Scientist: The target is a TrmB family transcriptional regulator from Staphylococcaceae, possibly one domain of it.
Target sequence: MFNKGEITNFIDDMMQLLIEGQNNIIETFENNTEIIKRLAQALDQQGLNKYDSDVLFILLQDKIFGSKYSRITIKGVKDIAGYSRNKVNEVIKKYESKLIKLKSNPVVYEVKDSYVQKLLSMQNNIN
Starting nanobody, numbered straight along the chain: QVQLQESGGGLVQAGGSLRLSCAASGNISSIYALGWYRQAPGKEREFVAAILSLGITLYADSVKGRFTISRDNAKNTVYLQMNSLKPEDTAVYYCASNFERYWGQGTQVTVSS

Co-folded model of the target and the binder:
């Protein structure tokens, strides 16, 4: 058993990190850090209500740091956000044009690349 | 709306360890990221580490492998365990929520050679 994302970097996928141990991996991780910061600022500036912001930011975290082969399920989103399934579904429906449904069993969505790029363009003038 | 209180700073010899704590209060439900920045004299404030609502941890390259961020949700507290400290780590360390939206008052960390 190991701690995921809270203590040290040891996960099933991390054989690449241990084997490579290279500047390219470090640079990629640092880019994702800057990207998620800019996405958070962009969402914050849109004045979204708490439910919308929380659900979208969980999906954005999964988009940037997760695997396209193992996306967070809507059940996972619900559990992390601490909201009802109905509330999460309402947010998904509201933003469906910015999302892609990947599976129905279990239900999985991901954020469209175009929405990520739109959010990043809103922040390009700050830095 | 969000108050952040740091503790745990001090003077330590190079190679030593410190643990910083940041207790959050106020509108806790609005916090989606908690983390640390630092500012050394004459330098710009720089990102150190953060933990996100999904549990993802982020680290600056200069501290990877030496610093560990963790969170105690029951206490609304984030910790920064700093090991193998170097004189270059000397700075005021600031707790921050939602990256750069709310700031604590800062705690001094001084690493002597």
Both the structures and the verdicts on binding here are computed predictions, not laboratory measurements.
Round 1 is Y32F/L52M/Y59R/F99Y. What do the old residues touch, and what happens?

Colleague: In CDR1, Y32 packs against the target's A40 and F57. In CDR2, L52 sits against target I36 and Q61, while Y59 has no lasting contact. In CDR3, F99 covers target K37 and A40. With all four mutations, predicted affinity is far lower, and the baseline stays. The model no longer places the binder with confidence, so there are no new contacts to read. One possible factor is F99Y, which adds a polar hydroxyl to a side chain used for packing.

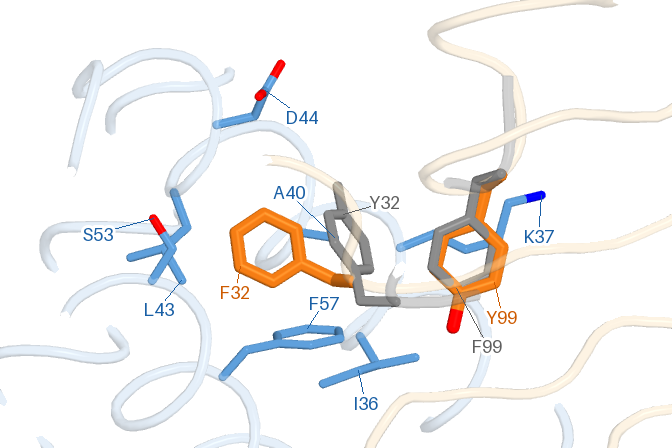
Close-up of Y32F and F99Y, old side chains gray, new ones orange, and target residues including K37, A40 and F57 blue. The close-ups each come from a single predicted structure, whose polar contacts are dashed; a bond that most other predictions lack is treated as absent in the text.

Scientist: Round 2 is Y32W/R101D, still on the starting design. Y32 packs as before, and R101, in CDR3, forms a salt bridge with the target's D44. What does the pair do?

Colleague: Predicted affinity is lower, so the baseline is unchanged. The binder's placement becomes uncertain. R101D probably hurts, since it sets a negative charge where a positive one faced D44, but Y32W changes too and can't be cleared.

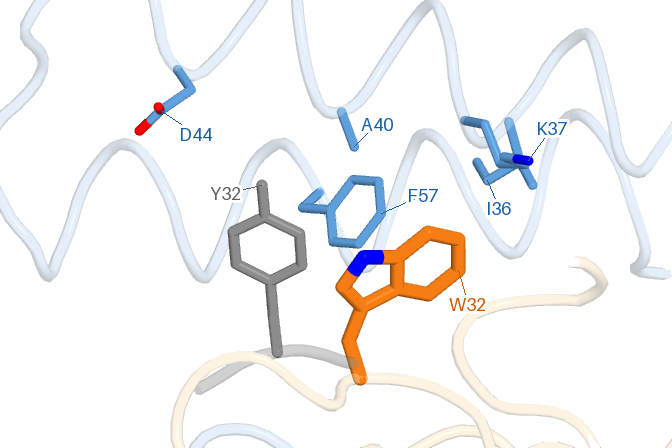
Close-up of Y32W with target residues I36, K37, A40, D44 and F57.

Scientist: Round 3 is L52N/I56R/Y59T/E100M. Which contacts are at stake?

Colleague: L52 packs on target I36 and Q61, and I56, also in CDR2, on target Q61 and F65. Y59 touches nothing steadily. E100, in CDR3, pairs its negative charge with target K37. The outcome is a far lower predicted affinity, with no trustworthy pose, and the baseline holds. A likely reason is that L52N and I56R put polar or charged groups where greasy ones packed, though E100M also gives up a charge.

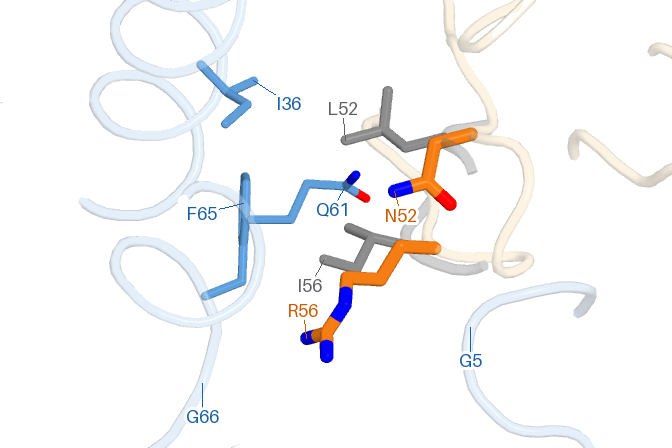
Close-up of I56R and L52N, the variant laid onto the earlier design's pose, with target residues including I36, Q61 and F65.

Scientist: Round 4 is S29M/I31A, both in CDR1. S29 only grazes the target's K50, and I31 has no steady contact. Does anything change?

Colleague: Yes: predicted affinity is higher, and both mutations join the baseline. Neither M29 nor A31 makes a steady contact itself. The gains are nearby, where Y32 now hydrogen-bonds to target D44 and the backbone of S53 to target Q61. Those may account for the improvement, but the contacts don't show how the two mutations bring them about.

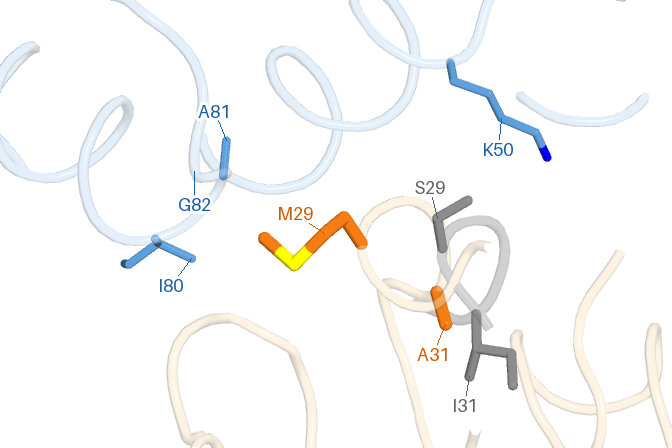
Close-up of S29M and I31A with target residues K50, I80, A81 and G82.

Scientist: Round 5 is L54W/R101K on that new baseline. L54, in CDR2, packs on target Q61, D62 and I80, and its backbone hydrogen-bonds to Q61. R101 still bridges to D44. How does it fare?

Colleague: Predicted affinity is lower, and the mutations are dropped. The pose is again unreliable. Lysine keeps the positive charge, so charge loss can't be the explanation; tryptophan may simply be too large for leucine's place.

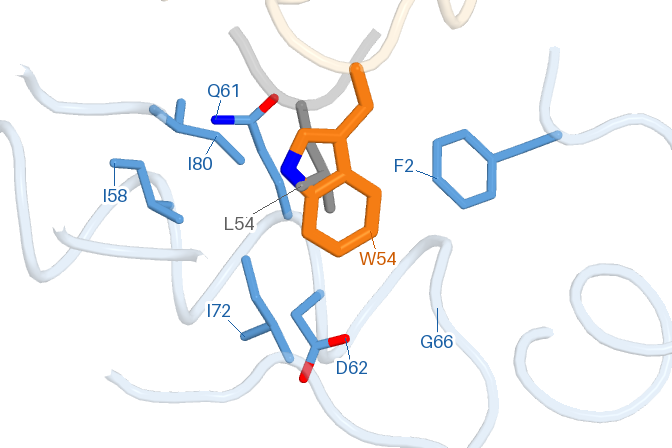
Close-up of L54W with target residues including I58, Q61, D62 and I80.

Scientist: Round 6 is S30T/S53R/F99Y/Y102H. What are these residues doing beforehand?

Colleague: S30, in CDR1, lies at the edge of target K50 and D54. S53, in CDR2, hydrogen-bonds to target Q61 through both side chain and backbone. F99 now reaches target I36 as well as K37 and A40, and Y102, in CDR3, has no steady contact. Together the mutations make predicted affinity far lower; the baseline stands. No dependable pose remains. S53R probably costs something, as it replaces a small polar side chain with a long charged one.

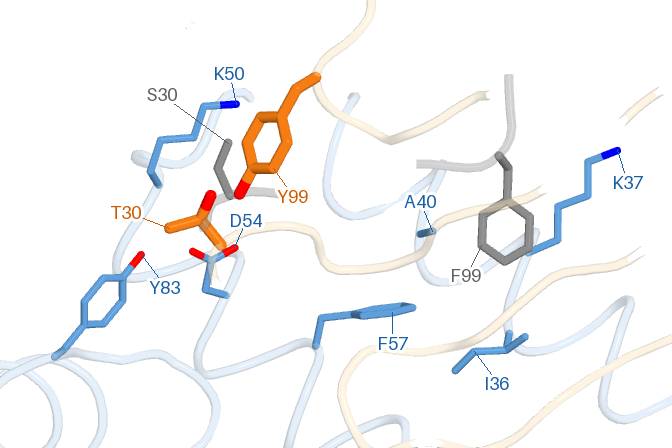
Close-up of F99Y and S30T, the variant laid onto the earlier design's pose, with target residues including I36, K37, A40 and D54.

Scientist: Round 7 is M29S/A31I/L34N/E100P, so 29 and 31 return to their starting residues. Of the four, only E100 has a steady contact, its salt bridge with K37. What follows?

Colleague: Lower predicted affinity, and no change of baseline. This time the pose is readable: I31 just brushes target D54, S29 and N34 touch nothing steadily, and P100 has lost the K37 contact. Losing that charge pair is the plainest likely cause, though the return to S29 and I31 may contribute.

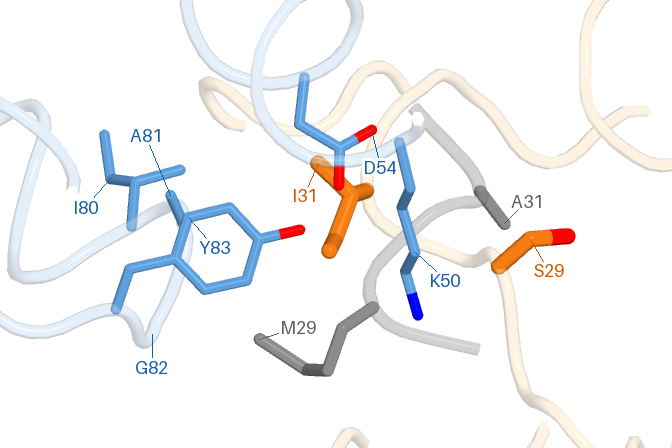
Close-up of A31I and M29S with target residues including K50, D54, I80 and A81.

Scientist: Round 8 is S30R/L54Y/L58S/F99L. L58, in CDR2, packs on target T33 and F65; the other three keep the contacts already described. The result?

Colleague: Predicted affinity is far lower, and nothing is carried forward. The model loses its grip on the pose. L58S likely weakens the packing by swapping a greasy side chain for a small polar one, but three other positions change with it.

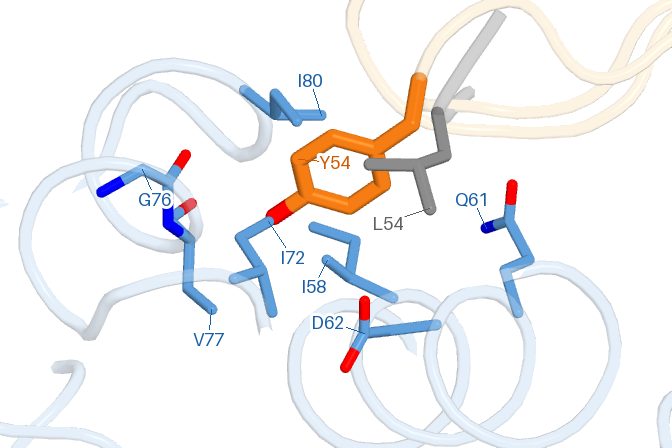
Close-up of L54Y, the variant laid onto the earlier design's pose, with target residues including I58, Q61, D62 and I80.

Scientist: Round 9 is N27D/S53H/I56T/R101P. N27, in CDR1, is at the margin of K50; S53 bonds to Q61, I56 packs on F65, and R101 bridges to D44.

Colleague: That set leaves predicted affinity far lower, with the baseline intact and the binding position unclear. R101P removes the positive charge opposite target D44, a probable part of the loss.

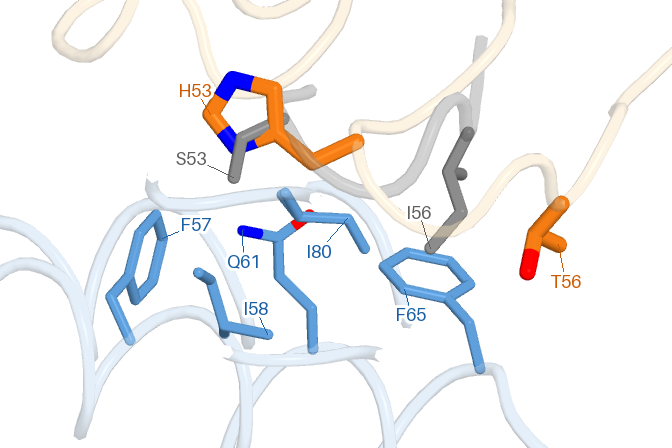
Close-up of S53H and I56T with target residues F57, I58, Q61, F65 and I80.

Scientist: Round 10 is S30P/Y32F/L54Y/E100N. Y32 now packs on target A40, S53 and F57 and hydrogen-bonds to D44. S30, L54 and E100 are as before. What does the prediction say?

Colleague: Far lower affinity is predicted, so the baseline remains. No settled pose emerges. E100N probably matters, because asparagine is polar but lacks the charge that pairs with K37.

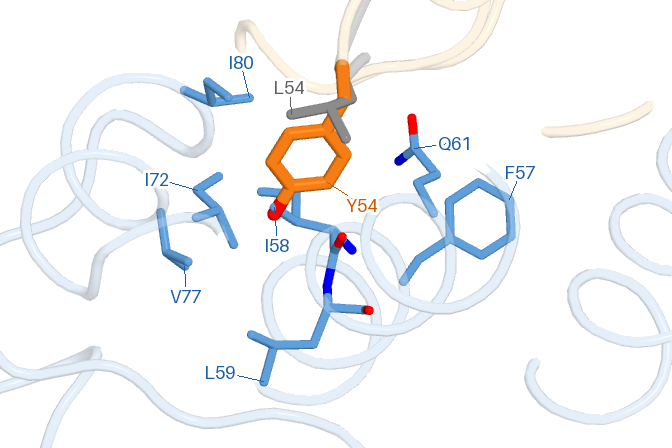
Close-up of L54Y, the variant laid onto the earlier design's pose, with target residues including F57, I58, Q61 and I80.

Scientist: Round 11 is narrower: Y32T/F99L. Both old residues are aromatic, Y32 against A40, S53, F57 and D44, F99 against I36, K37 and A40, all on the target. Can smaller side chains stand in?

Colleague: Not by this prediction: affinity is far lower, and the baseline is kept. The pose is poorly defined. Losing two aromatic surfaces at once is a likely reason, with no way to divide the blame.

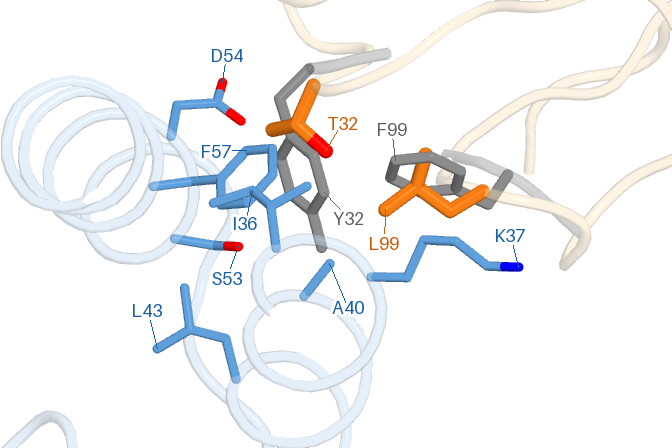
Close-up of F99L and Y32T with target residues including I36, K37, A40 and F57.

Scientist: Round 12 is Y32E/R101S. Both old residues reach the target's D44, Y32 by a hydrogen bond and R101 by a salt bridge.

Colleague: Predicted affinity is far lower, and the baseline carries on. The complex can't be modelled with confidence. Charge offers a likely reason: the pair adds a negative group near D44 and removes a positive one.

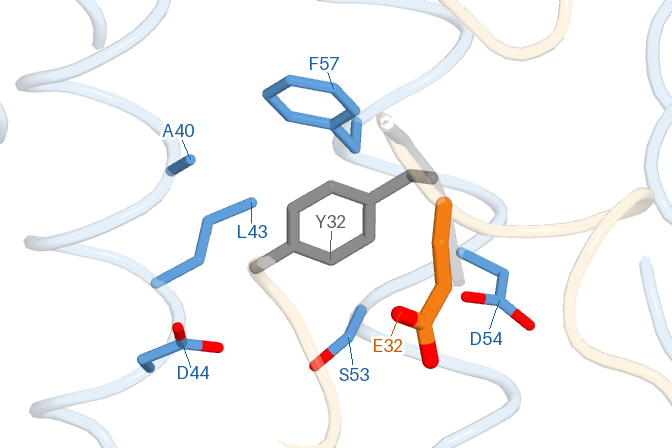
Close-up of Y32E, the variant laid onto the earlier design's pose, with target residues including A40, D44 and F57.

Scientist: Round 13 is S53G/L54V, neighbors in CDR2. S53 holds Q61, and L54 packs on Q61, D62 and I80. What happens when both shrink?

Colleague: Predicted affinity is far lower, and neither is kept. The binding pose becomes doubtful. Glycine has no side chain to hydrogen-bond to Q61, and valine offers less greasy surface, so either could contribute.

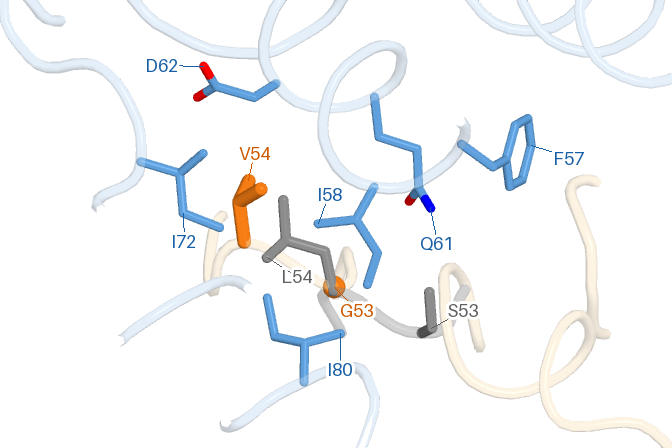
Close-up of L54V and S53G with target residues including I58, Q61, D62 and I80.

Scientist: Round 14 is I28T/M29S/Y32G/N98R. I28 and M29 in CDR1 and N98 in CDR3 have no steady contacts, so Y32 is the only one engaged.

Colleague: Predicted affinity is far lower; the baseline is unchanged. There is no pose firm enough to show what R98 does. Y32G is a likely culprit, since it removes the whole side chain that met A40, F57 and D44.

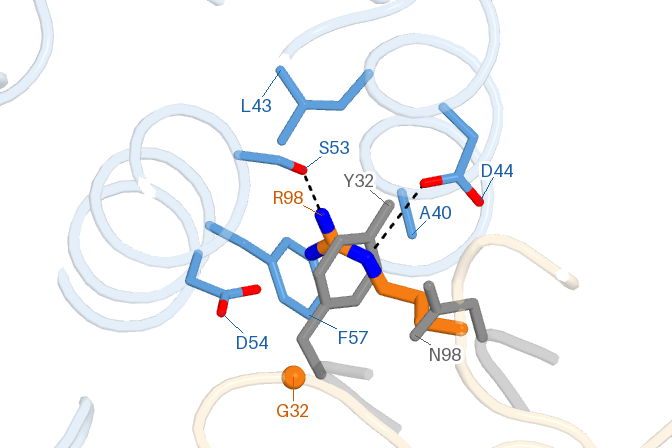
Close-up of Y32G and N98R with target residues including A40, D44, D54 and F57.

Scientist: Round 15 is N27T/Y32A/L52I/S53Y. N27 grazes K50, Y32 and S53 have the contacts above, and L52 packs on I36 and Q61.

Colleague: Again a far lower predicted affinity, and the baseline is retained. Placement is too uncertain to read. Y32A strips away an aromatic side chain, probably a real loss, while S53Y adds bulk where serine was small.

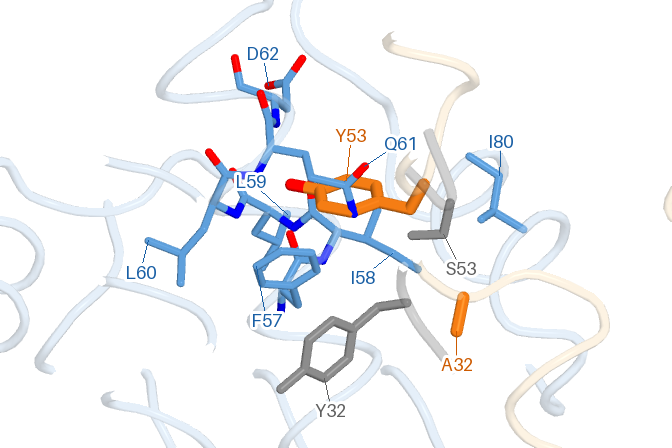
Close-up of S53Y and Y32A, the variant laid onto the earlier design's pose, with target residues including F57, I58, Q61 and I80.

Scientist: Round 16 is M29S/Y32F/L34N/N98R. Y32 has its packing and the D44 hydrogen bond to lose; the other three have no steady contacts. Where does this go?

Colleague: Predicted affinity is far higher, and all four mutations enter the baseline. F32 now only skims F57 and Q61, but R98 packs on target D44 and F57, forms a salt bridge with D44 and hydrogen-bonds to target S53. S29 hydrogen-bonds to D54. Around them, N27 and the backbone of I28 hydrogen-bond to K50, and S30 to the backbone of A81, while L52 gives up I36. R98's positive charge beside D44 is a likely contributor, but the four arrive together. N34 touches nothing steadily.

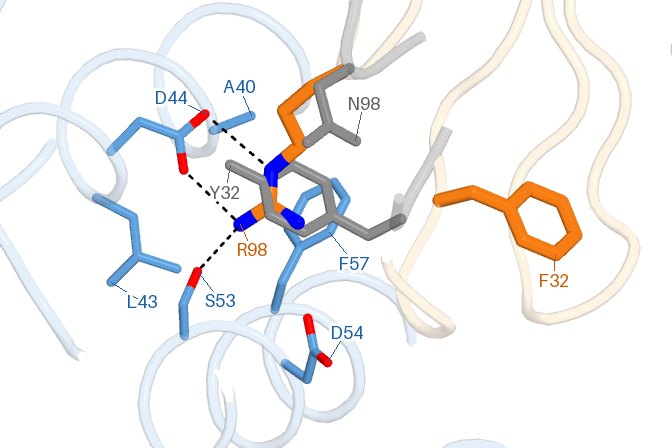
Close-up of Y32F and N98R with target residues including A40, D44, S53 and F57.

Scientist: Round 17 is A31R/E100Y on this baseline. A31 now packs on target D54, F57 and I58, and E100 packs on K37 as well as bridging to it.

Colleague: Predicted affinity is far lower, so both are discarded. The model has no firm pose to offer. E100Y removes the charge that answers K37, and A31R forces a large side chain into alanine's place; either may be responsible.

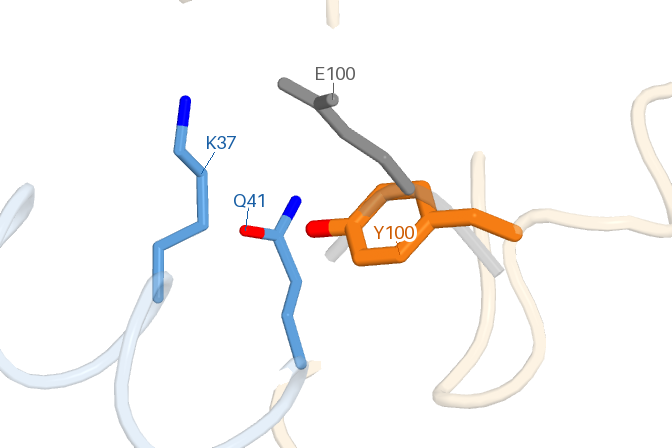
Close-up of E100Y, the variant laid onto the earlier design's pose, with target residues K37 and Q41.

Scientist: Round 18 is S29R/S53L/R98Y/F99W. S29 bonds to D54, S53 to Q61, R98 to D44 and S53 of the target, and F99 packs on I36, K37 and A40. Does the new set hold together?

Colleague: Predicted affinity is lower, and the baseline stays. The binder sits in a different pose. R29 takes over the D44 salt bridge and the bond to target S53, and packs on A40 and F57. L53 packs on I80 but loses Q61. Y98 packs on F29 and T33, W99 on K37 and A40, and both make backbone hydrogen bonds to K37. Leucine can't replace serine's side-chain hydrogen bond, which may be part of the cost.

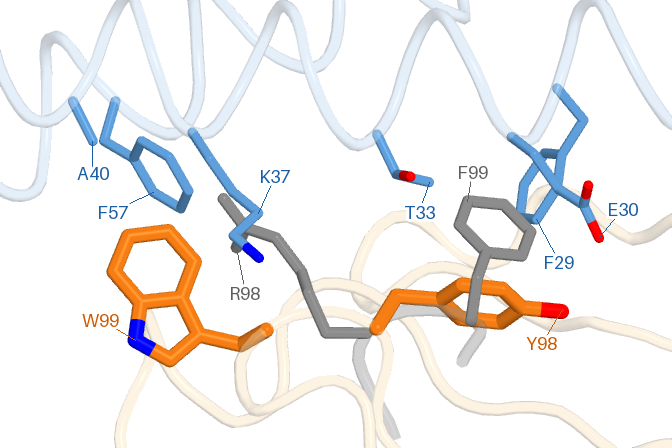
Close-up of R98Y and F99W, the old binder laid onto the new pose, with target residues including F29, T33, K37 and A40.

Scientist: Round 19 is I28Y/S30W/S53Y/E100K. I28 bonds to K50 through its backbone, S30 to D54 and the backbone of A81, S53 to Q61, and E100 to K37.

Colleague: Predicted affinity is far lower, and none is adopted. The pose shifts. Y53 packs on I58, Q61, I72 and I80 and keeps its backbone bond to Q61, yet Y28 has no steady contact, W30 merely nears I80, and K100 ends up by N127. The N27 bond to K50 goes too. E100K probably hurts, since it would set a positive charge against K37.

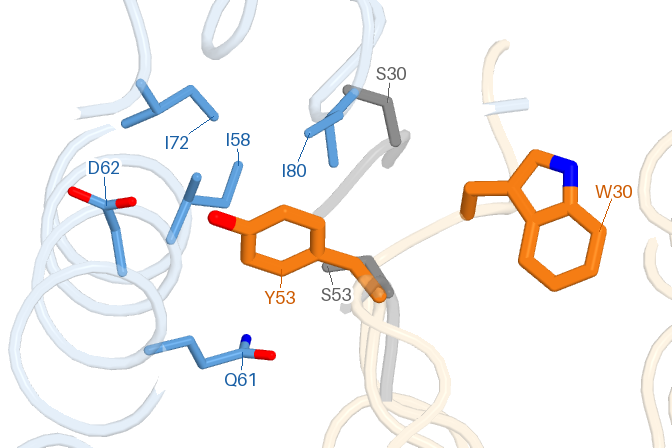
Close-up of S53Y and S30W, the old binder laid onto the new pose, with target residues I58, Q61, D62, I72 and I80.

Scientist: Which design stands as the overall best, and what separates it from the start?

Colleague: The round 16 design, with predicted affinity far higher than the start's. It differs by I31A/Y32F/L34N/N98R; position 29 is serine again.
Final design: QVQLQESGGGLVQAGGSLRLSCAASGNISSAFANGWYRQAPGKEREFVAAILSLGITLYADSVKGRFTISRDNAKNTVYLQMNSLKPEDTAVYYCASRFERYWGQGTQVTVSS

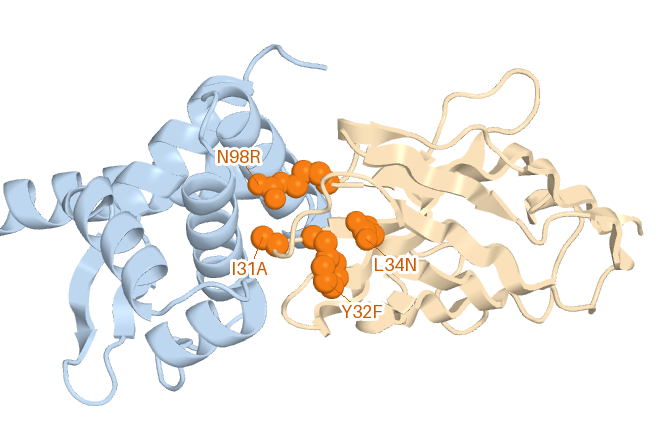
The whole final complex, target pale blue and binder pale orange, with side chains that differ from the start as orange spheres.

Scientist: So what does this target want from a binder?

Colleague: The predictions favor matching its charges. E100 faces K37, and all five replacements there, M, P, N, Y and K, come out lower. R101 and R98 face D44. Replacing R101 with D, K, P or S never helps, and since lysine keeps the charge, charge alone may not be enough.

They also favor a greasy CDR2: L52, L54, I56 and L58 along T33, Q61, F65 and I80. Polar, larger or shorter substitutes all fare worse. F99 suits I36, K37 and A40 better than Y, L or W does. Between these, small polar side chains do well: S53 on Q61, and S29 and S30 near D54 and A81.

Scientist: And position 32?

Colleague: It depends on its surroundings. Y32F appears in two sets that fall and in the one that rises most, alongside R98. N98R likewise fails next to Y32G. At 31, small alanine is favored over isoleucine or arginine.

What to avoid is a negative charge near D44, a positive one near K37, and bulk at 53 or 54. Nearly every mutation was tried in company, so these are leanings for each position, not isolated effects.